The binder, an antibody Fv, covers a helical surface and an adjoining loop on a DUF982 domain-containing protein from Rhizobiaceae. The surface is rich in charged side chains, with hydrophobic ones alongside. Every structure and binding effect described here is computed rather than measured.

Target: MSKWKTPVELTLDSTNHQTVHGPYAAAMLLMISWPTQNGKERERAERMCLKAVNERIDAADAREAFLSAIEEAGLTLESRGTDPLAA

Starting design: VH: EVQLVQSGPEVKKPGASIKVSCRASGYISSYDSITWVRQAPGQGLEWMGWIGFRSGRTNSAQKFQGRVTMTTDTSTSTAYMEVRSLRSDDTAVYYCAREVEDPDYYYVTDYWGQGTLVTVSS VL: DIVMTQSPLSLPVTLGQPASISCRSSRGLDEYFGFIVLNWFQQRPGQSPRRLIHNLSYRDSGVPDRFSGSGSRTDFTLKISRVEAEDVGVYYCMQEGQALGTFGQGTKVEIK

Predicted complex (target, then binder):
């Protein structure tokens, strides 16, 4: 199962801190614990992460979609976990 | 307009090979793939496999492993699917399909080729 | 190897009537990854198939909201809240687990 070299660290729902190591964990958050329900980037990120879990796409493309969903939801990336790709 | 245009119908003898082409229009991203599906006359759909259009990564149903080869030519935006050692029960319409999204509007749908009838008879 | 079994195989309906198509997997689709990748397709007479629903419950673009998908583990359902004449055709479920796909046998919907 593919993992990201640099995990994504974010805070959900006030104090719910998450370290996301790959598309599998990202899909779980998007489907079960996400603070918004009808975001276009959330829906795309879920689709891309599931494709990556099924090995149809590279994990890096799923990571980019996940970062876009985080931005859409207004969630904060933790400074320590910020990937240079976010710059 | 997004389209998948397949090669024309073919008649083959048992033991021969068939190579079906599927030309895609429009932009092809690093994560696009082509799925191949066949349908024997009067029967349901049968999933064959997929190929990552630019990556060349493939997977196929166990039934076809060893005699199906999928390839792409990114310079012509064309995917190919070859079935070797044809048998009469390979007679079917062969479809290619592709998921398409429009990032500006976040629409998701699929597109299917028109189908390629391959008849295997002696 | 996952087998997808549809029921009924033939579904005569009256216009405006609801319709329901069942799809059952031989194994829990969430068994290995905790995720369900289950799609529904429509094939109208003489046409190529088209996807109606992806990933259990998401409608593809341009698909009317009278179509809905639901289910869990082994049991999945496509519902048409009010059948229209254009809904005649064969409907297929398809799972995509572990990079492999499998269609059900199809359900033929026709106006009686």
């Amino acid at each position: 199962m593919s993992k990201w070299k640099t995990p994504v660290e974010l805070t959900l729902d006030s104090t719910n801190h998450q370290t996301v190591h790959g598309p599998y964990a990202a899909a779980m958050l998007l489907m079960i614990s996400w603070p918004t329900q009808n975001g276009k980037e959330r829906e795309r990120a879920e689709r891309m992460c599931l494709k990556a879990v099924n090995e149809r796409i590279d994990a890096a493309d799923a990571r980019e979609a996940f970062l876009s969903a985080i931005e859409e939801a207004g969630l904060t990336l933790e400074s320590r976990g910020t990937d240079p790709l976010a710059a | 307009e997004v389209q998948l245009v397949q090669s024309g119908p073919e008649v083959k003898k048992p033991g021969a090979s068939i190579k079906v082409s599927c030309r895609a229009s429009g932009y092809i991203s690093s994560y696009d793939s082509i799925t191949w599906v066949r349908q024997a006359p009067g029967q349901g759909l049968e999933w064959m496999g997929w190929i990552g259009f630019r990556s060349g990564r493939t997977n196929s149903a166990q039934k076809f492993q060893g005699r199906v080869t999928m390839t792409t030519d990114t310079s012509t935006s064309t995917a190919y699917m070859e079935v070797r050692s044809l048998r009469s029960d390979d007679t079917a319409v062969y479809y290619c399909a592709r998921e398409v999204e429009d990032p500006d509007y976040y629409y998701v749908t699929d597109y299917w080729g028109q189908g390629t009838l391959v008849t295997v008879s002696s | 190897d996952i087998v997808m079994t549809q029921s009924p195989l033939s579904l005569p309906v009256t216009l405006g009537q609801p319709a329901s198509i069942s799809c059952r997997s031989s194994r829990g689709l969430d068994e290995y990854f905790g995720f369900i990748v289950l799609n529904w397709f429509q094939q109208r007479p003489g046409q190529s198939p088209r996807r109606l629903i992806h990933n259990l419950s998401y409608r593809d673009s341009g698909v009317p909201d009278r179509f809905s998908g639901s289910g869990s583990r082994t049991d999945f359902t496509l519902k048409i809240s009010r059948v229209e004449a254009e809904d005649v055709g064969v409907y297929y479920c398809m799972q995509e687990g572990q990079a492999l796909g499998t269609f059900g046998q199809g359900t033929k919907v026709e106006i009686k």

Numbering is sequential along each chain, not by an antibody scheme. Binder residues are labelled heavy or light, and all others belong to the target. Each step mutates, and is compared with, the best design so far, called the template.

## Step 1: light 35 and 99

Light phenylalanine 35 changes to proline, and light alanine 99 to glycine. The phenylalanine, in CDR-L1, packs against Tyr24, Met31 and Leu50, while the alanine grazes Asn54.

The variant is predicted to bind more tightly and becomes the template. Light Pro35 lies against Ala27, Met28, Met31 and Leu50, and the backbone of light Gly99 hydrogen-bonds to Asn54, although that of light Glu96 no longer does. A compact, nonpolar ring plausibly suits this hydrophobic patch, but either mutation could be responsible.

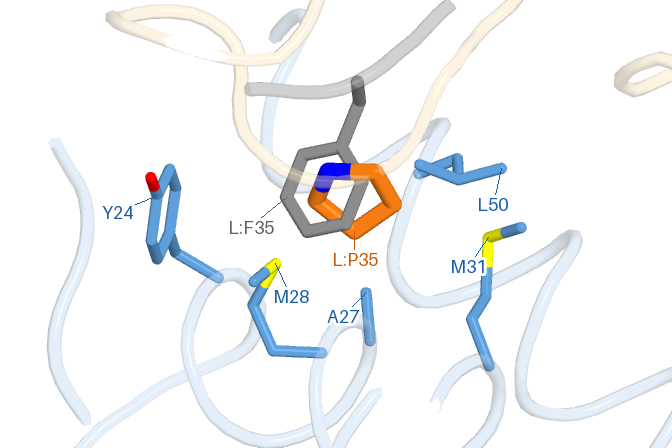
Light phenylalanine 35 to proline beside Tyr24, Ala27, Met28, Met31 and Leu50, with the old side chain gray, the new orange and the target blue. Dashes in these pictures mark polar contacts in a single prediction; a bond that most other predictions lack is treated as absent in the text.

## Step 2: heavy 31 and 52

The mutations are heavy tyrosine 31 to threonine and heavy glycine 52 to asparagine. The tyrosine hydrogen-bonds to Arg44 and rests on Met48 and Ile57; the glycine has no stable contact.

Predicted binding tightens, and both are carried forward. Heavy Thr31 gives up the Arg44 bond but packs against Met48, Ile57 and Asp61. Heavy Asn52 hydrogen-bonds to the Arg56 backbone, which may help anchor the target loop. Their contributions cannot be separated.

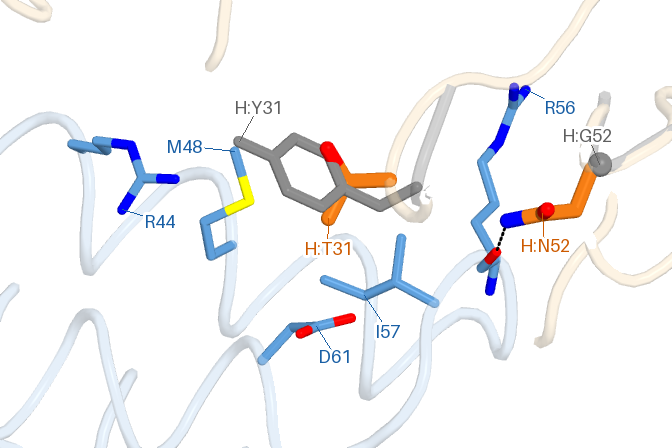
Heavy tyrosine 31 to threonine and glycine 52 to asparagine, with Arg44, Met48, Arg56, Ile57 and Asp61.

## Step 3: light 97

Light glycine 97, which brushes Asn54 from CDR-L3, changes to alanine.

This variant is predicted to bind more weakly. The alanine finds no lasting contact, and packing shifts elsewhere: light Phe33 gains some, while heavy Trp50 leaves Glu55 and heavy Val108 leaves Arg47. The loop may need glycine's backbone freedom.

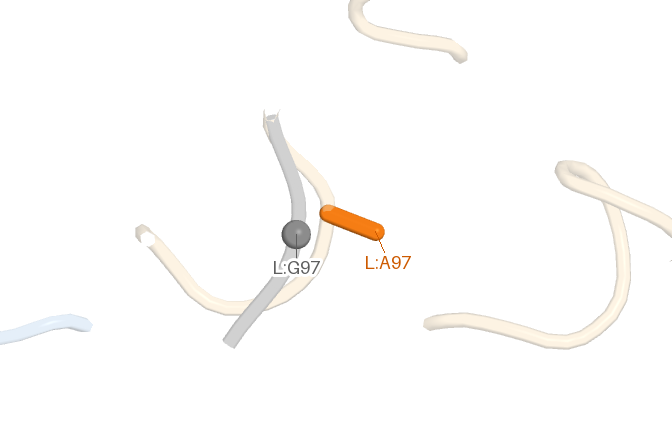
Light glycine 97 to alanine, with the old binder overlaid on the new pose.

## Step 4: heavy 35 and light 58

Heavy threonine 35 changes to serine, and light tyrosine 58 to lysine. The threonine hydrogen-bonds to Arg56; the tyrosine lies against Glu43 and Glu46, hydrogen-bonding to the latter.

Weaker binding is predicted. The serine only skims Arg56, and the lysine forms a salt bridge with Glu46 but sits near the like-charged Arg42. Repulsion, lost aromatic packing or the missing Arg56 bond could each contribute.

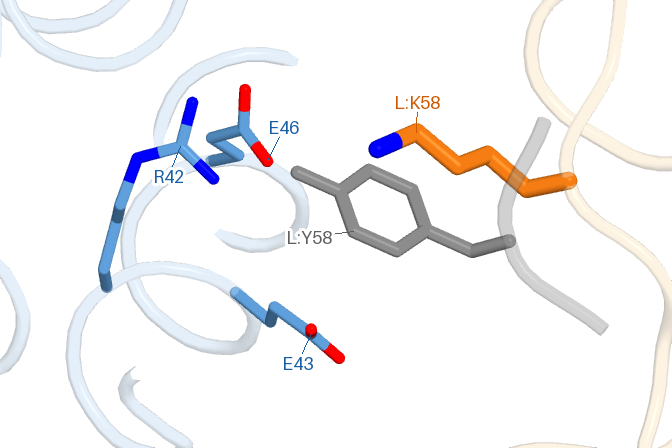
Light tyrosine 58 to lysine, with Arg42, Glu43 and Glu46.

## Step 5: heavy 104 and light 35

Heavy aspartate 104 changes to serine, and light proline 35 to glutamate. The aspartate's backbone hydrogen-bonds to Lys40, and the proline contacts Tyr24, Ala27, Met28, Met31 and Leu50.

The pair is predicted to bind much more weakly. Neither new residue holds a contact. A carboxylate is costly to bury against hydrophobic side chains, which makes the glutamate a likely cause, though it is not tested alone.

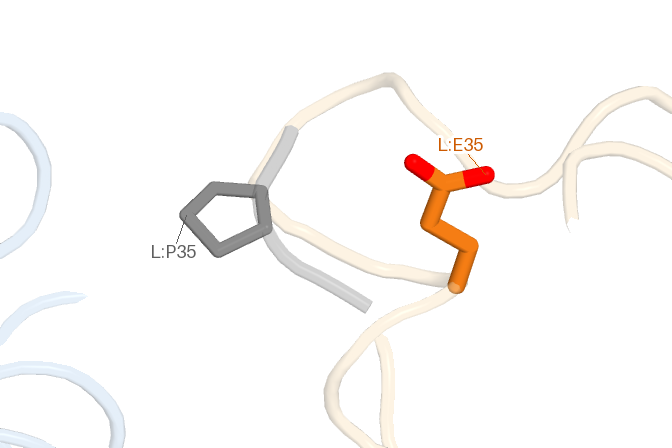
Light proline 35 to glutamate, with the old binder overlaid on the new pose.

## Step 6: light 56

Light leucine 56, a CDR-L2 residue without a stable target contact, changes to isoleucine.

The design is predicted to bind more tightly and replaces the template. The isoleucine just reaches Met31, and light Pro35 gains packing against Val53. With so little direct contact, the benefit may come from how the branched side chain seats the neighbouring loop.

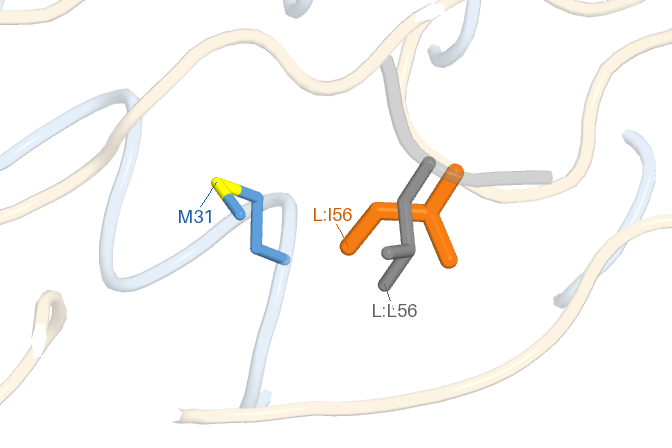
Light leucine 56 to isoleucine, with Met31.

## Step 7: heavy 33 and 106

Heavy serine 33 to tyrosine is paired with heavy tyrosine 106 to leucine. The serine hydrogen-bonds to Arg56, and the original tyrosine rests on Lys40.

Predicted binding weakens. The leucine still meets Lys40, and heavy Tyr33 packs against Lys51 and Arg56, but the hydrogen bonds from heavy 33 and heavy Thr35 to Arg56 both disappear. The ring may crowd the arginine away from its polar partners.

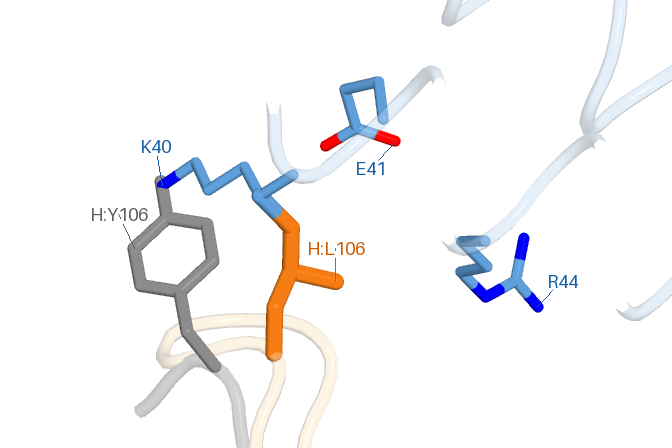
Heavy tyrosine 106 to leucine, with Lys40, Glu41 and Arg44.

## Step 8: heavy 33 and light 31

Heavy serine 33, the Arg56 partner, changes to tyrosine, and light glutamate 31, which has no steady contact, to aspartate.

Much weaker binding is predicted. The tyrosine again lies on Lys51 and Arg56, and heavy Thr35 again loses its bond. The aspartate makes no stable contact either, so the contacts do not readily explain the larger drop.

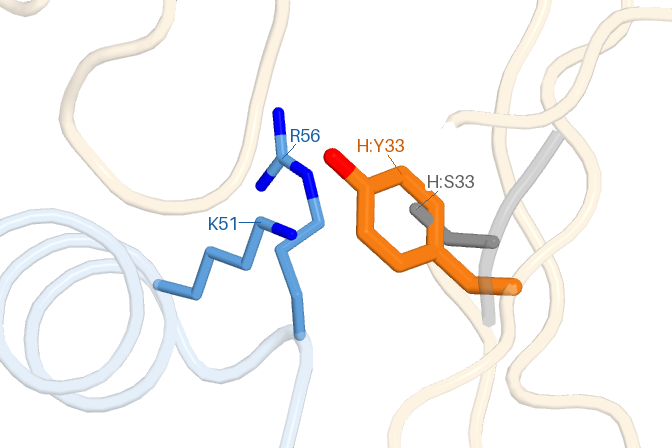
Heavy serine 33 to tyrosine, with Lys51 and Arg56.

## Step 9: heavy 106

Heavy tyrosine 106, which packs against Lys40, changes to leucine on its own.

The variant is predicted to bind about as tightly as the template, which is retained. The leucine only grazes Lys40, so this packing seems dispensable, pointing to heavy Tyr33 as the liability in step 7.

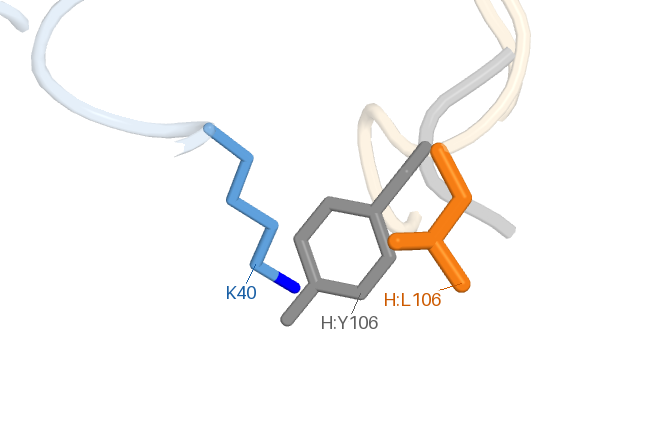
Heavy tyrosine 106 to leucine, with Lys40.

## Step 10: heavy 33 and light 97

Heavy serine 33 to tyrosine is combined with light glycine 97 to alanine. The serine bonds to Arg56, and the glycine brushes Asn54.

Together they are predicted to bind far more weakly. The alanine stays at the edge of Asn54, and the tyrosine packs as before. Heavy Thr35 loses Arg56, and salt bridges break between heavy Arg57 and Asp58 and between heavy Glu99 and Arg47. The two disturbances probably compound.

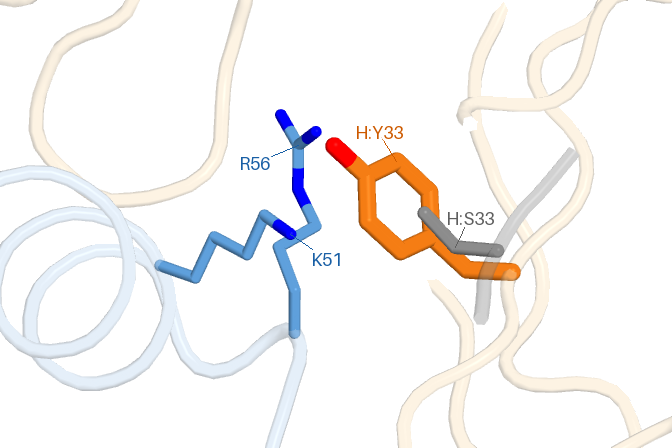
Heavy serine 33 to tyrosine, shown with Lys51 and Arg56.

## Step 11: heavy 33 and 105

Heavy serine 33 changes to tyrosine, and heavy tyrosine 105 to threonine. Only the serine has a stable contact, its bond to Arg56.

The prediction is for weaker binding. The threonine skims Lys40, and heavy Tyr106 gains contacts with Glu41 and Arg44. However, heavy Tyr33 again lies on Lys51 and Arg56 while the heavy Thr35 bond vanishes, suggesting that extra packing cannot replace those hydrogen bonds.

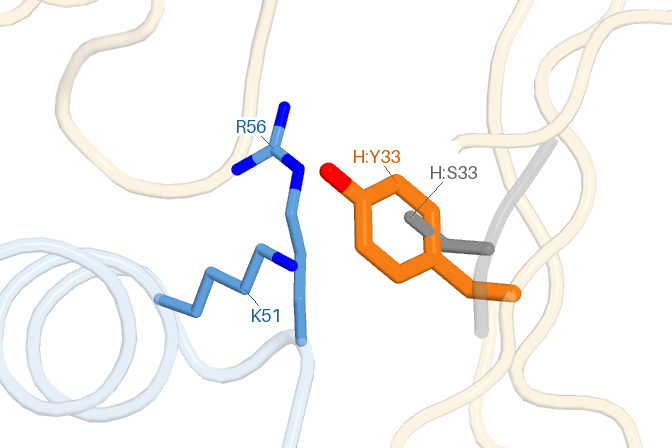
Heavy serine 33 to tyrosine, next to Lys51 and Arg56.

## Step 12: heavy 107

Heavy tyrosine 107, in CDR-H3 and without a steady target contact, changes to glutamate.

This design is predicted to bind more weakly. The glutamate gains no partner, and light His54 loses its hydrogen bond to Glu43. The effect appears indirect, perhaps because the ring supports the binder's own structure.

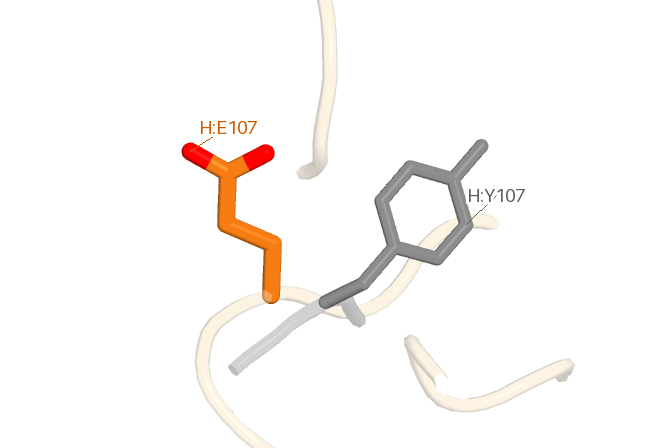
Heavy tyrosine 107 to glutamate, with no target residue near enough to draw.

## Step 13: heavy 52 and light 99

Heavy asparagine 52 changes to arginine, and light glycine 99 to glutamine. The asparagine bonds to the Arg56 backbone, and the glycine's backbone to Asn54.

Binding is predicted to weaken. Both bonds persist, the arginine adds packing and a salt bridge to Asp58, and the glutamine hydrogen-bonds to Glu55. Yet heavy Arg57 loses both Asp58 and the Glu55 backbone, so the longer side chains may simply displace an existing partner.

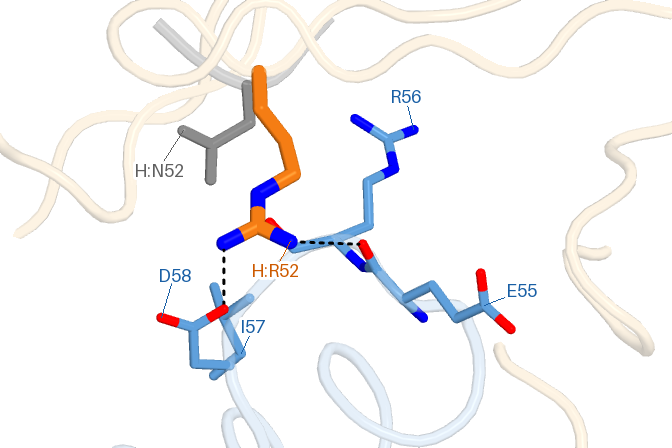
Heavy asparagine 52 to arginine, with Glu55, Arg56, Ile57 and Asp58.

## Step 14: heavy 99 and light 36

The mutations are heavy glutamate 99 to tryptophan and light isoleucine 36 to aspartate. The glutamate forms salt bridges with Arg47 and Lys51; the isoleucine lightly touches Met31 and Leu50.

The variant is predicted to bind much more weakly, and its placement is too uncertain to assign contacts. Removing a charge from a basic patch and adding one beside a hydrophobic patch could both be costly.

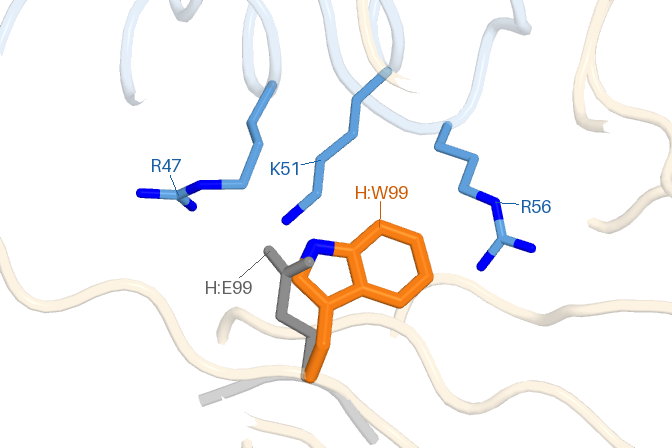
Heavy glutamate 99 to tryptophan, with Arg47, Lys51 and Arg56, the variant overlaid on the earlier pose.

## Step 15: light 55

Light asparagine 55, in marginal contact with Glu46, Arg47 and Leu50, changes to threonine.

Predicted binding is far weaker. The threonine grazes Met31, Glu46 and Leu50, and neighbouring light His54 loses its Glu43 bond. These small shifts hardly explain the size of the drop; a branched side chain may distort CDR-L2.

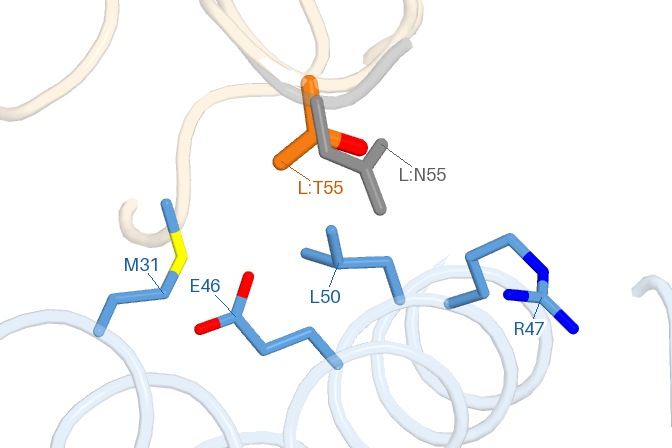
Light asparagine 55 to threonine, with Met31, Glu46, Arg47 and Leu50.

## Final design and target preferences

The best design is the step 6 template, which carries heavy Thr31 and Asn52 and light Pro35, Ile56 and Gly99. It is predicted to bind much more tightly than the starting design, with a confidently modelled interface.

Final design: VH: EVQLVQSGPEVKKPGASIKVSCRASGYISSTDSITWVRQAPGQGLEWMGWINFRSGRTNSAQKFQGRVTMTTDTSTSTAYMEVRSLRSDDTAVYYCAREVEDPDYYYVTDYWGQGTLVTVSS VL: DIVMTQSPLSLPVTLGQPASISCRSSRGLDEYFGPIVLNWFQQRPGQSPRRLIHNISYRDSGVPDRFSGSGSRTDFTLKISRVEAEDVGVYYCMQEGQGLGTFGQGTKVEIK

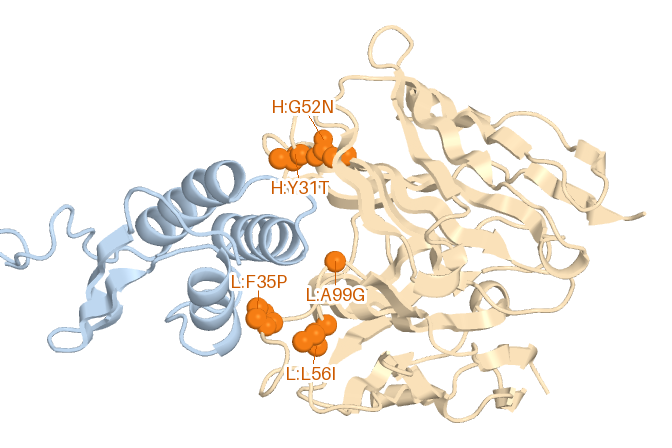
The final complex, target pale blue and binder pale orange, with side chains that differ from the start as orange spheres.

The predictions favor small polar partners for the target loop: heavy Ser33, Thr35 and Asn52 bond to Arg56, flanked by heavy Trp50 and light Glu96, while heavy Arg57 pairs with Asp58. Acidic heavy Glu99 and Glu101 meet the basic Arg44, Arg47 and Lys51, and light His54 and Tyr58 engage Glu43 and Glu46.

They also favor compact side chains on the hydrophobic patches, with light Pro35 against Tyr24, Ala27, Met28, Leu50 and Val53, and heavy Thr31 against Met48 and Ile57. Glycines at light 97 and 99 appear to suit the loop that meets Asn54 through its backbone, whereas heavy 106 tolerates leucine.

The predictions argue against bulk at heavy 33, acidic residues at light 35 or 36, and long side chains that compete with existing pairs, although these appear only in combined mutations. They also favor keeping heavy Tyr107 and light Asn55, despite how little either touches the target.